# Mutating a minibinder against an EF-hand protein from Strigomonadinae

The target is a putative EF-hand domain-containing protein from Strigomonadinae.

Target sequence: MTLNEAQKNQVRLHFLLLDEDSDGKIEVSQLGSFLRAAGLYPTDAEVQGITGVVDPDGTGQVTEERALEAVESLWPRRTSAEELREAFKVLDEDSDGYLTATDLRHILVNLGLKLSQEEADKVIAMVDKDDESFINIDDLITLLMTPKPLR

Starting binder sequence: PTAEETALDIFRNYDLTPAQASLVAAVLFRAERKRLNGGGPVDEEATQRFVRRMIREYRYIRANQ

Predicted structure:
């Protein structure tokens, strides 16, 4: 599936923000960050595989055209990230972009593995480092959709 | 895509702990059920059954990666 022009323009805006020198290229090391900004959440293995496609000569740089190709290759799975984000929004009754630690703890303790309170608190601490009792949904998505380590 | 399809895609592609996998499954199922029943209460027993099944799938996926 190819992107329409509106989608391509949004992707180009994300590319422009990373292209600090305005030379039409970003570093390969920025590819993961670029794809996450576009709402895609690739694993490390996927970024590595895509790197070989968009930078086959190993220059260390990726053109805008190649970055768009990377987005198109991952676009079909954008649905999973969008679905998870929308699912968390169902829990966010105030629609303010935050969940309470109480809501997350309830799910962890009462559903699935039914963690102990201590186990649930450890999971919550990974996303609530300031102990503010409010958890940013985008930070939670970033944690949960962490790419697998390279080996 | 269904809650199951989305959960399995996430389990295959991302480095989730069992607790995180449980959270993902629970949240996706609850959201799916709320959309289907017009925003009403979600059956917690049905949620637990779904999540337990998804944890079995998660463990299978990890064992075969």
């Amino acid at each position: 599936m190819t992107l329409n022009e509106a989608q391509k323009n949004q992707v180009r805006l994300h590319f422009l923000l990373l292209d600090e020198d305005s030379d039409g290229k970003i570093e390969v090391s920025q590819l993961g960050s670029f794809l996450r900004a576009a709402g895609l959440y690739p694993t490390d293995a996927e970024v590595q595989g895509i790197t070989g496609v968009v930078d086959p000569d190993g220059t260390g740089q990726v053109t805008e055209e190649r970055a768009l190709e990377a987005v198109e290759s991952l676009w079909p799975r954008r649905t999973s990230a969008e679905e998870l984000r929308e699912a968390f929004k169902v829990l966010d009754e105030d629609s303010d972009g935050y969940l309470t630690a109480t809501d997350l703890r309830h799910i962890l303790v009462n559903l699935g593995l039914k963690l102990s309170q201590e186990e649930a608190d450890k999971v919550i601490a990974m996303v609530d480092k300031d102990d503010e009792s409010f958890i940013n949904i985008d930070d939670l998505i970033t944690l949960l959709m962490t790419p697998k380590p390279l080996r | 895509p269904t809650a199951e399809e989305t959960a399995l895609d996430i389990f295959r592609n991302y480095d989730l702990t069992p607790a995180q996998a449980s959270l993902v499954a629970a949240v996706l199922f609850r959201a799916e059920r709320k959309r289907l029943n017009g925003g009403g209460p979600v059956d917690e027993e049905a949620t637990q059954r779904f999540v337990r099944r998804m944890i079995r799938e998660y463990r299978y996926i990890r064992a075969n990666q």

Every structure and outcome here comes from a prediction model, and none rests on a binding measurement.

## 1. Binder positions 1 and 11

Changing proline 1 to glutamine and phenylalanine 11 to histidine gives a mutant predicted to bind much worse than the starting design, which is kept. The model cannot place it reliably on the target. Originally, Pro1 rests against the target's Glu83, while Phe11 only grazes the target's Lys148. Such modest contacts do not explain the loss, though Phe11 may support the binder's own fold.

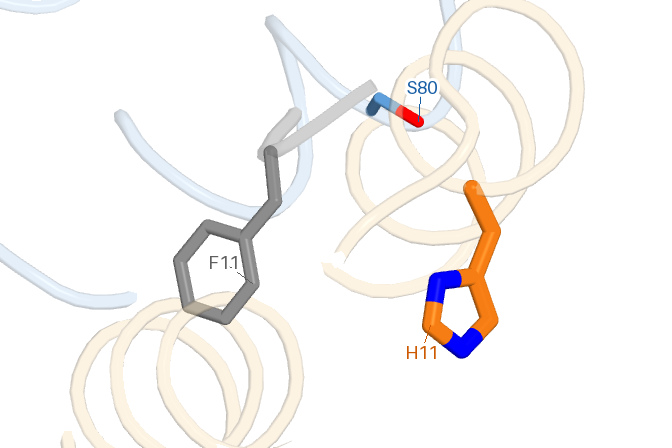
Phenylalanine 11 to histidine, overlaid on the earlier pose near target Ser80, with the old side chain gray, the new one orange and target residues blue. Here and below, any dashes link polar atoms that lie close in one sampled model; only those that persist from model to model count as bonds in the text.

## 2. Binder positions 44 and 47

With glutamate 44 to aspartate and threonine 47 to valine, the binder is predicted to bind better, and this becomes the best design so far. Both positions lie in helix 3. Glu44 only brushes the target's His106 and Leu111, whereas the shorter Asp44 settles against Leu111. Val47 keeps threonine's contact with that leucine but replaces a hydroxyl with a methyl, which plausibly suits a nonpolar neighbor. The binder's Leu23 also gains contact with the target's Phe88. Either mutation could drive the improvement.

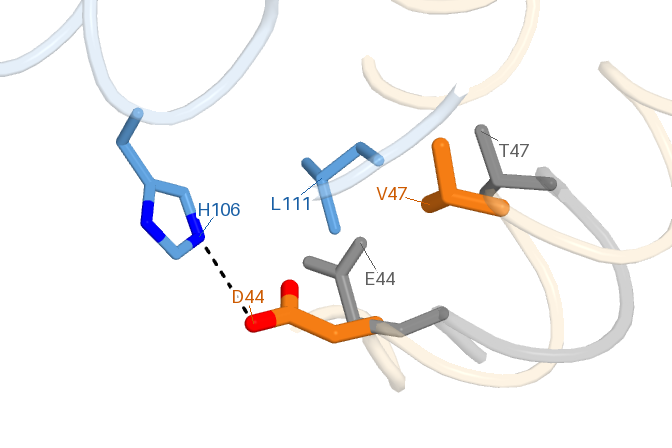
Glutamate 44 to aspartate and threonine 47 to valine, with target His106 and Leu111.

## 3. Binder positions 1 and 13

Proline 1 to tyrosine plus asparagine 13 to tyrosine is predicted to bind worse than the best design so far, so neither is kept. Tyr1 lies against the target's Thr79 instead of Glu83. Tyr13 retains the backbone hydrogen bond to the target's Lys148 and adds contact with Thr43 and Arg77. However, the binder's Leu23 loses the target's Leu108, so the added surface contact may come at the expense of hydrophobic packing.

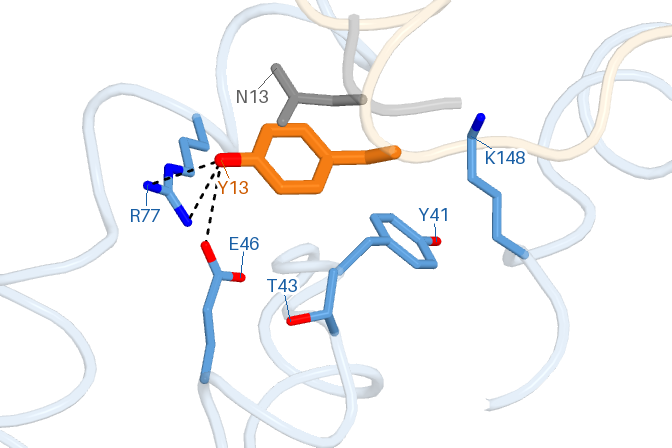
Asparagine 13 to tyrosine, with target Thr43, Arg77 and Lys148.

## 4. Binder positions 15 and 18

The mutant carrying aspartate 15 to tyrosine and proline 18 to leucine is predicted to bind much worse and is dropped. Asp15, in the loop after helix 1, forms a backbone hydrogen bond with the target's Thr146 and lies against Lys148. Tyr15 does neither, only skimming the target's Glu119 and Val123 as the binder shifts position. Leu18, like the proline, hardly reaches the target's Leu113. Losing the loop's anchor is a plausible cause, although replacing proline could also disturb the start of helix 2.

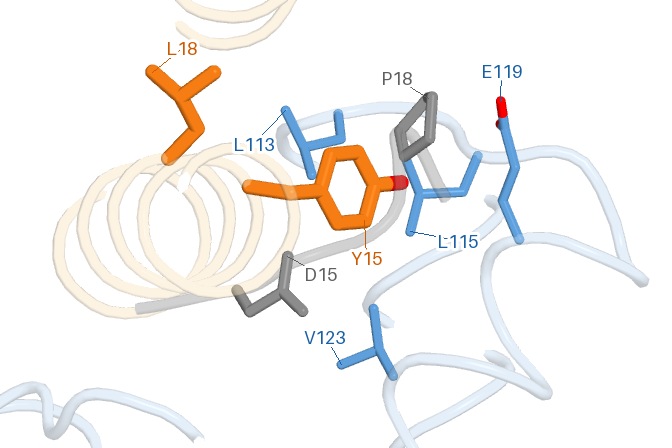
Aspartate 15 to tyrosine and proline 18 to leucine, with the old binder overlaid on the new pose near target Leu113, Glu119 and Val123.

## 5. Binder positions 34 and 44

Lysine 34 to methionine with aspartate 44 to leucine is predicted to bind much worse, leaving mutant 2 in place. Lys34 normally contacts the target's Val90, and Asp44 its Leu111. Greasier side chains might seem a natural match for those partners, yet no dependable complex emerges. Perhaps these positions need a charged end facing water.

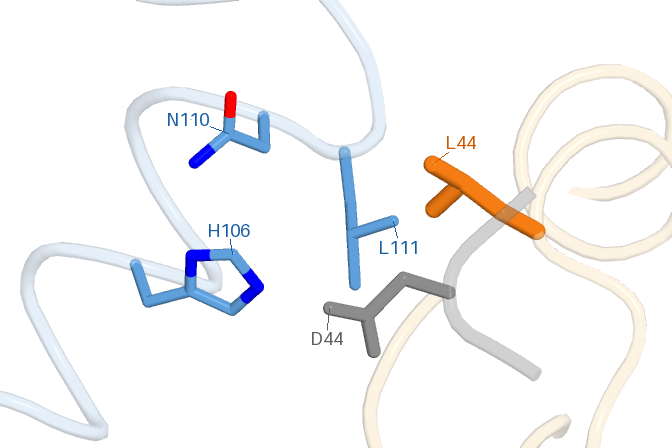
Aspartate 44 to leucine, with target His106, Asn110 and Leu111.

## 6. Binder positions 13 and 23

Combining asparagine 13 to aspartate with leucine 23 to arginine makes the predicted binding much worse, and both are discarded. The binder's placement becomes uncertain. Asn13 had a backbone hydrogen bond to the target's Lys148, while Leu23, in helix 2, sat among the target's Phe88, Leu104, Ile107, Leu108 and Leu144. Burying a charge in such an oily pocket is costly, which makes arginine the likelier cause, though it is not tested alone.

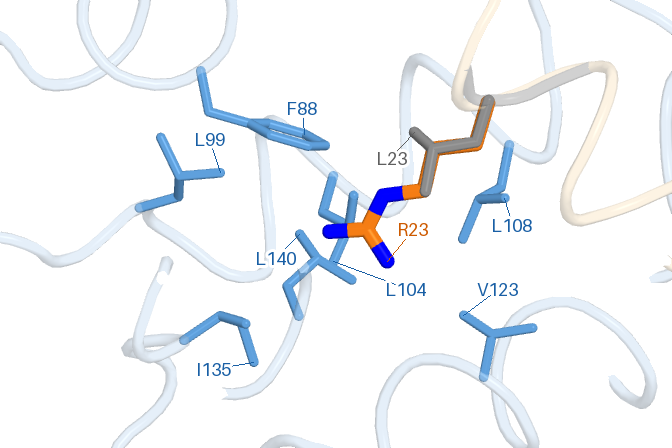
Leucine 23 to arginine, overlaid on the earlier pose among target Phe88, Leu104 and Leu108.

## 7. Binder positions 15 and 31

Aspartate 15 to methionine and alanine 31 to phenylalanine together are predicted to bind much worse and are not retained. Phe31 keeps alanine's contacts with the target's Ala87 and Val90 and also reaches Glu86. Met15 loses the backbone hydrogen bond to the target's Thr146, and the binder's Gln65 loses its bond to Lys148. As in mutant 4, removing Asp15 accompanies a looser hold on the target's tail, although the bulky ring at 31 may contribute.

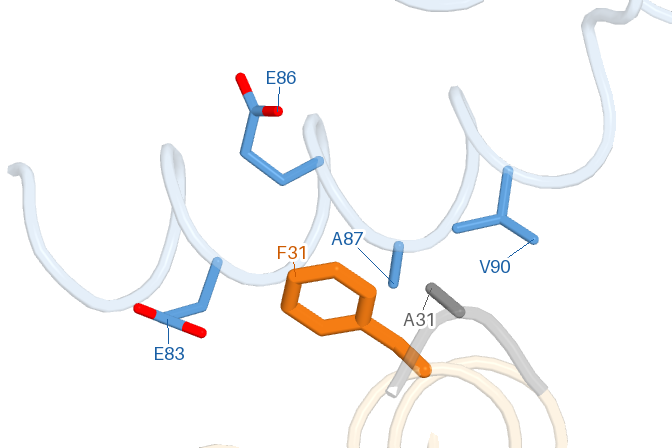
Alanine 31 to phenylalanine, with target Glu86, Ala87 and Val90.

## 8. Binder positions 14 and 55

Mutating tyrosine 14 to histidine and isoleucine 55 to glutamine yields a binder predicted to bind worse, so mutant 2 remains the best design so far. Tyr14 spreads across the target's Met145, Thr146 and Pro147. The smaller His14 hydrogen-bonds to the Met145 backbone but covers only that residue. Gln55, in helix 3, still meets the target's Leu113, now with a polar side chain. Both changes plausibly weaken nonpolar packing.

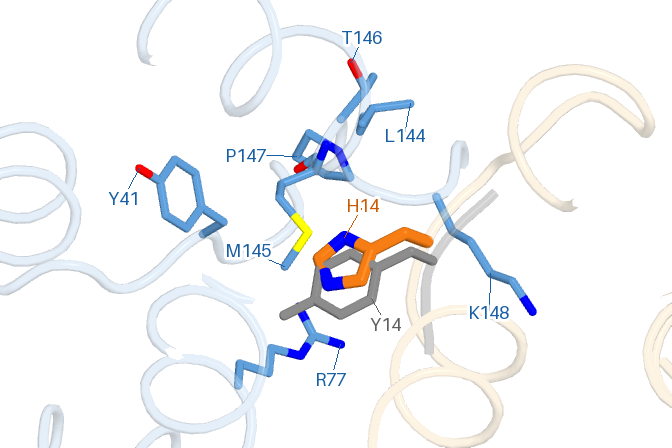
Tyrosine 14 to histidine, with target Met145, Thr146 and Pro147.

## 9. Binder positions 11 and 65

Phenylalanine 11 to tryptophan with glutamine 65 to asparagine is predicted to bind about as well as the best design so far, and is not adopted. Trp11 preserves the backbone hydrogen bond to the target's Lys148. The shorter Asn65, at the binder's C-terminus, gives up its hydrogen bond to that lysine. Unless the effects cancel, this suggests that the terminal bond matters little and that position 11 accepts another large aromatic.

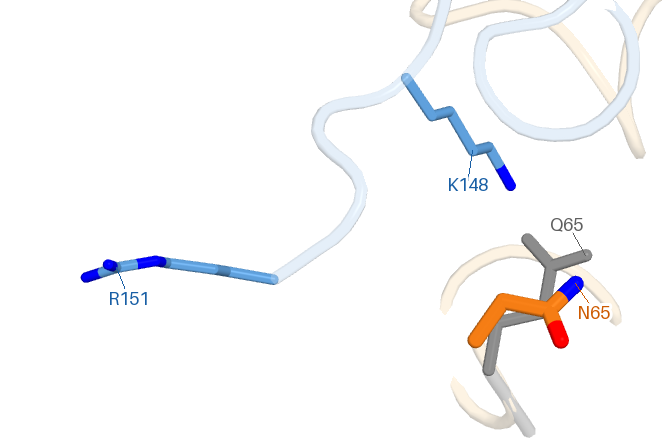
Glutamine 65 to asparagine, with target Lys148 and Arg151.

## 10. Binder positions 10 and 20

The pairing of isoleucine 10 to leucine and glutamine 20 to methionine is predicted to bind better, and replaces mutant 2 as the best design so far. Leu10, in helix 1, keeps contact with the target's Ser80 and Leu84 and also reaches Met145. In helix 2, Gln20 met only the target's Leu144, whereas Met20 extends to Met126 and Leu143 as well. A flexible, nonpolar chain should suit that hydrophobic patch better than an amide. The binder's Leu16 also closes on Leu144. How the gain divides between the mutations is unknown.

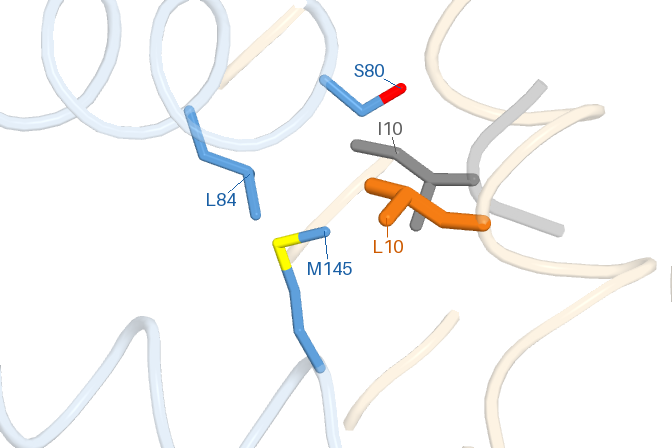
Isoleucine 10 to leucine, with target Ser80, Leu84 and Met145.

## 11. Binder positions 27 and 44

Valine 27 to alanine plus aspartate 44 to isoleucine is predicted to bind much worse than mutant 10 and is set aside. The model finds no convincing arrangement for the complex. Val27 fits against the target's Ala87, Phe88 and Ile107, where alanine would probably leave a gap. Asp44, beside the target's Leu111, again gives way to a hydrophobic residue, as in mutant 5, so either change may be responsible.

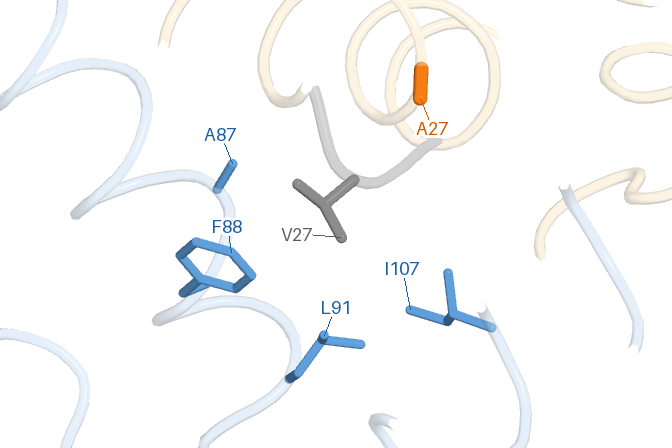
Valine 27 to alanine, overlaid on the earlier pose near target Ala87, Phe88 and Ile107.

## 12. Binder positions 9 and 23

With aspartate 9 to glutamate and leucine 23 to tyrosine, predicted binding is much worse, and mutant 10 stays. Asp9 forms a salt bridge with the target's Arg77 and a hydrogen bond to Ser80, and the longer Glu9 makes neither. Tyr23 keeps leucine's partners and adds the target's Leu140 and Leu144, but the binder moves, and its Tyr14 loses hydrogen bonds to the target's Tyr41 and Arg77. The ring may be too large for the pocket, or glutamate too long for the polar site.

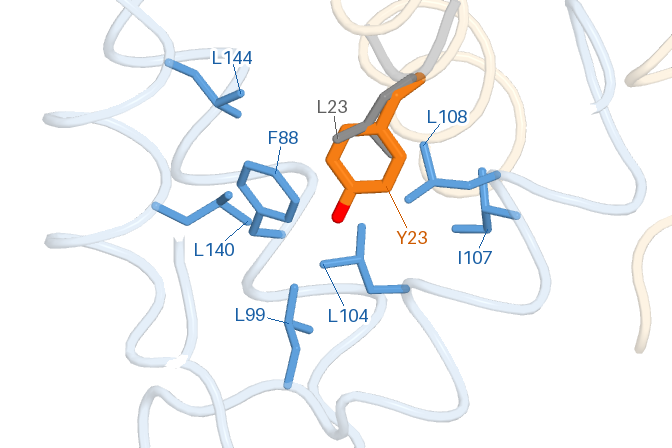
Leucine 23 to tyrosine, with target Phe88, Leu104, Leu140 and Leu144.

## 13. Binder positions 14 and 16

Tyrosine 14 to valine alongside leucine 16 to tyrosine is predicted to bind much worse and goes no further. Tyr14 hydrogen-bonds to the target's Arg77 and Tyr41 backbone while covering Met145 and Thr146. Val14 keeps only the Met145 contact. Tyr16 stays against the target's Leu144 and adds a hydrogen bond to its backbone, but the binder's Asp9 salt bridge and Asp15 backbone bond both disappear. Together with mutant 8, this suggests that tyrosine's reach at 14 helps organize the region.

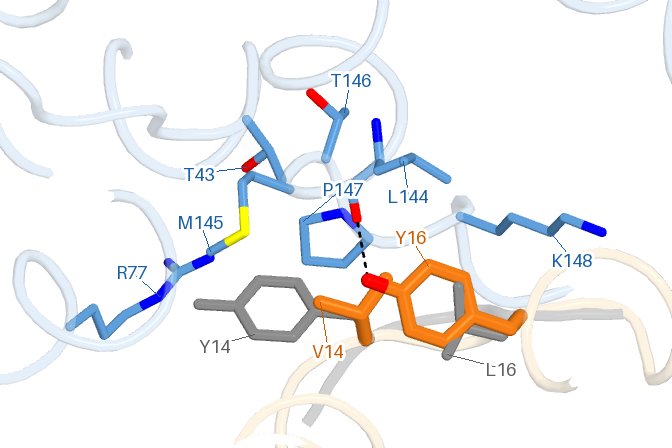
Tyrosine 14 to valine and leucine 16 to tyrosine, with target Arg77, Leu144 and Met145.

## 14. Binder positions 11 and 13

A mutant with phenylalanine 11 to threonine and asparagine 13 to glutamate is predicted to bind much worse, so neither carries forward. No trustworthy docking results. Phe11 had bonded to the target's Lys148 through its backbone, and Asn13 had rested on Thr43. Since threonine could make the same backbone bond, any harm at 11 may come from destabilizing helix 1. Glutamate also brings a charge near the target's Glu46.

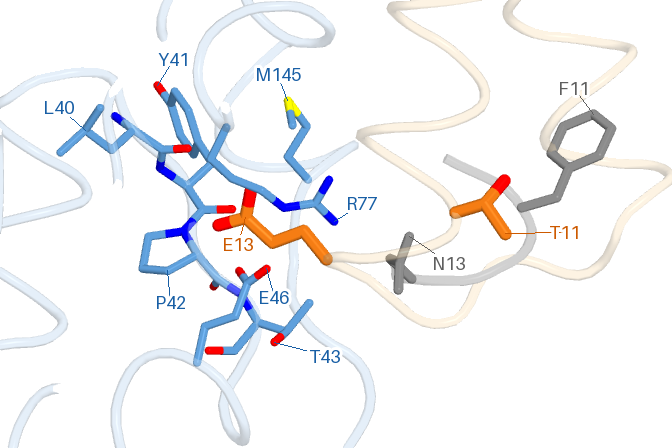
Phenylalanine 11 to threonine and asparagine 13 to glutamate, overlaid on the earlier pose near target Thr43, Glu46 and Arg77.

## 15. Binder positions 16 and 30

Leucine 16 to arginine with arginine 30 to methionine is predicted to bind much worse, and the best design so far is unchanged. The modelled complex is too uncertain to read contacts from. Leu16 lay against the target's Leu144, probably a poor neighbor for a charge. Arg30, in helix 2, had only glancing contact with the target's Val90, Leu91 and Leu111, so its part is unclear.

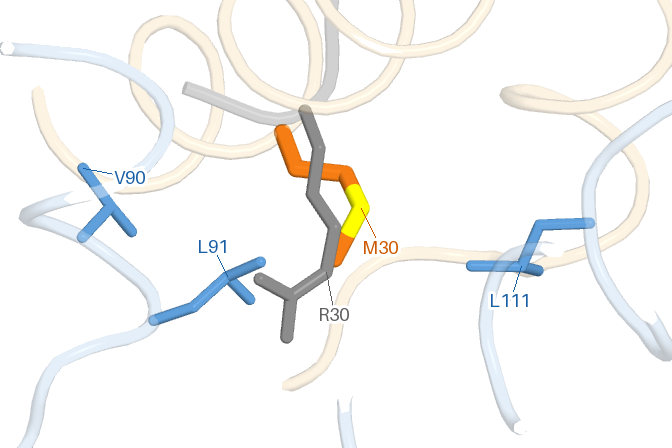
Arginine 30 to methionine, overlaid on the earlier pose near target Val90, Leu91 and Leu111.

## 16. Binder positions 11 and 28

Swapping phenylalanine 11 to leucine and leucine 28 to arginine leaves the binder predicted to bind much worse, with no reliable placement, and both are dropped. Leu28, in helix 2, contacts the target's Glu83 and Leu84. Arginine might pair with the glutamate, but would also put a charge beside the leucine. Position 11, whose backbone bonded to the target's Lys148, again loses its large aromatic ring, so the cause is ambiguous.

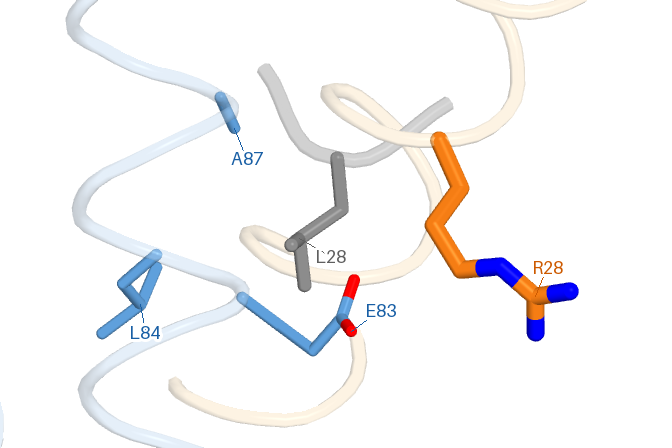
Leucine 28 to arginine, overlaid on the earlier pose near target Glu83, Leu84 and Ala87.

## 17. Binder positions 20 and 24

Methionine 20 to alanine combined with valine 24 to isoleucine is predicted to bind much worse and is not kept. Ala20 still meets the target's Leu144 but cannot reach Met126 or Leu143. Ile24 has the same target partners as valine, Leu84 and Leu144. Despite some new packing elsewhere, the binder's Asp9 loses its salt bridge, and Tyr14 its bond to the target's Tyr41. Emptying the patch at 20 is a likely cause, consistent with mutant 10, though crowding at 24 is also possible.

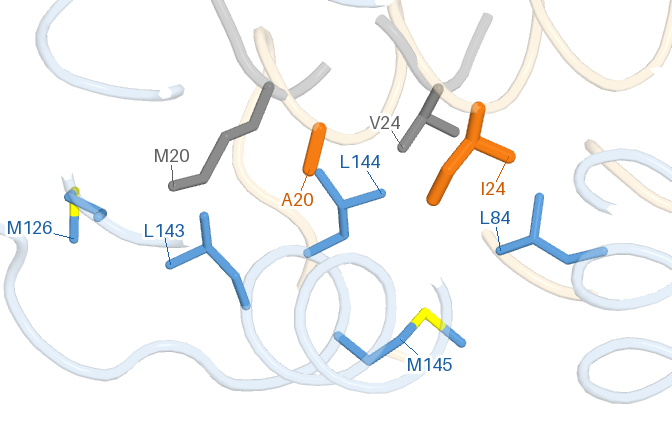
Methionine 20 to alanine and valine 24 to isoleucine, with target Leu84, Met126, Leu143 and Leu144.

## 18. Binder positions 13 and 30

Asparagine 13 to valine and arginine 30 to valine give a mutant predicted to bind much worse, so mutant 10 stands. The model cannot settle on a binding mode. Asn13 had touched the target's Thr43, and Arg30 had only skirted Val90, Leu91 and Leu111, which explains little. Valine favors helices poorly, so the binder's own structure may suffer.

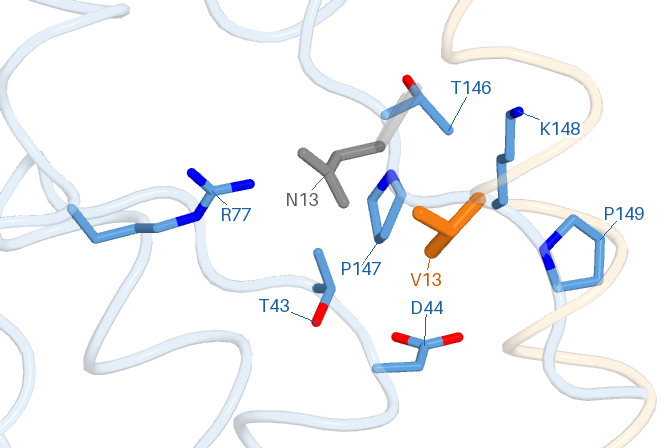
Asparagine 13 to valine, overlaid on the earlier pose near target Thr43, Arg77 and Lys148.

## What the target wants from a binder

The best design overall is mutant 10, which has a confidently modelled interface and is predicted to bind much better than the start. It carries isoleucine 10 to leucine, glutamine 20 to methionine, glutamate 44 to aspartate and threonine 47 to valine.

Final binder sequence: PTAEETALDLFRNYDLTPAMASLVAAVLFRAERKRLNGGGPVDDEAVQRFVRRMIREYRYIRANQ

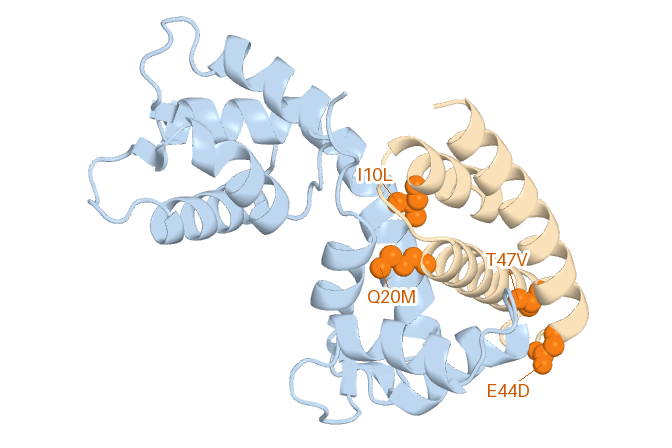
The final complex, with the target pale blue, the binder pale orange and the side chains that differ from the start as orange spheres.

Because the mutations come in pairs, single-position preferences are inferences. The predictions favor a nonpolar face on helix 2, with leucine at 23 in the target's Phe88 pocket, methionine at 20 reaching Met126 and Leu143, valines at 24 and 27, and leucine at 28. The binder's Leu10 and Leu16 extend this face, while its Asp44 and Val47 meet the target's Leu111.

At the polar edge, the predictions favor the binder's Asp9 and Tyr14 engaging the target's Arg77, and its Asp15 holding the target's tail at Thr146. They also favor keeping Asn13 and a large aromatic at 11.

They disfavor arginine at 16, 23 or 28, extra bulk at 23 or 31, alanine at 20 or 27, smaller side chains at 14, and hydrophobic replacements at 15, 30 or 44. Added contacts appear to help only when the existing hydrophobic core and polar anchors stay in place.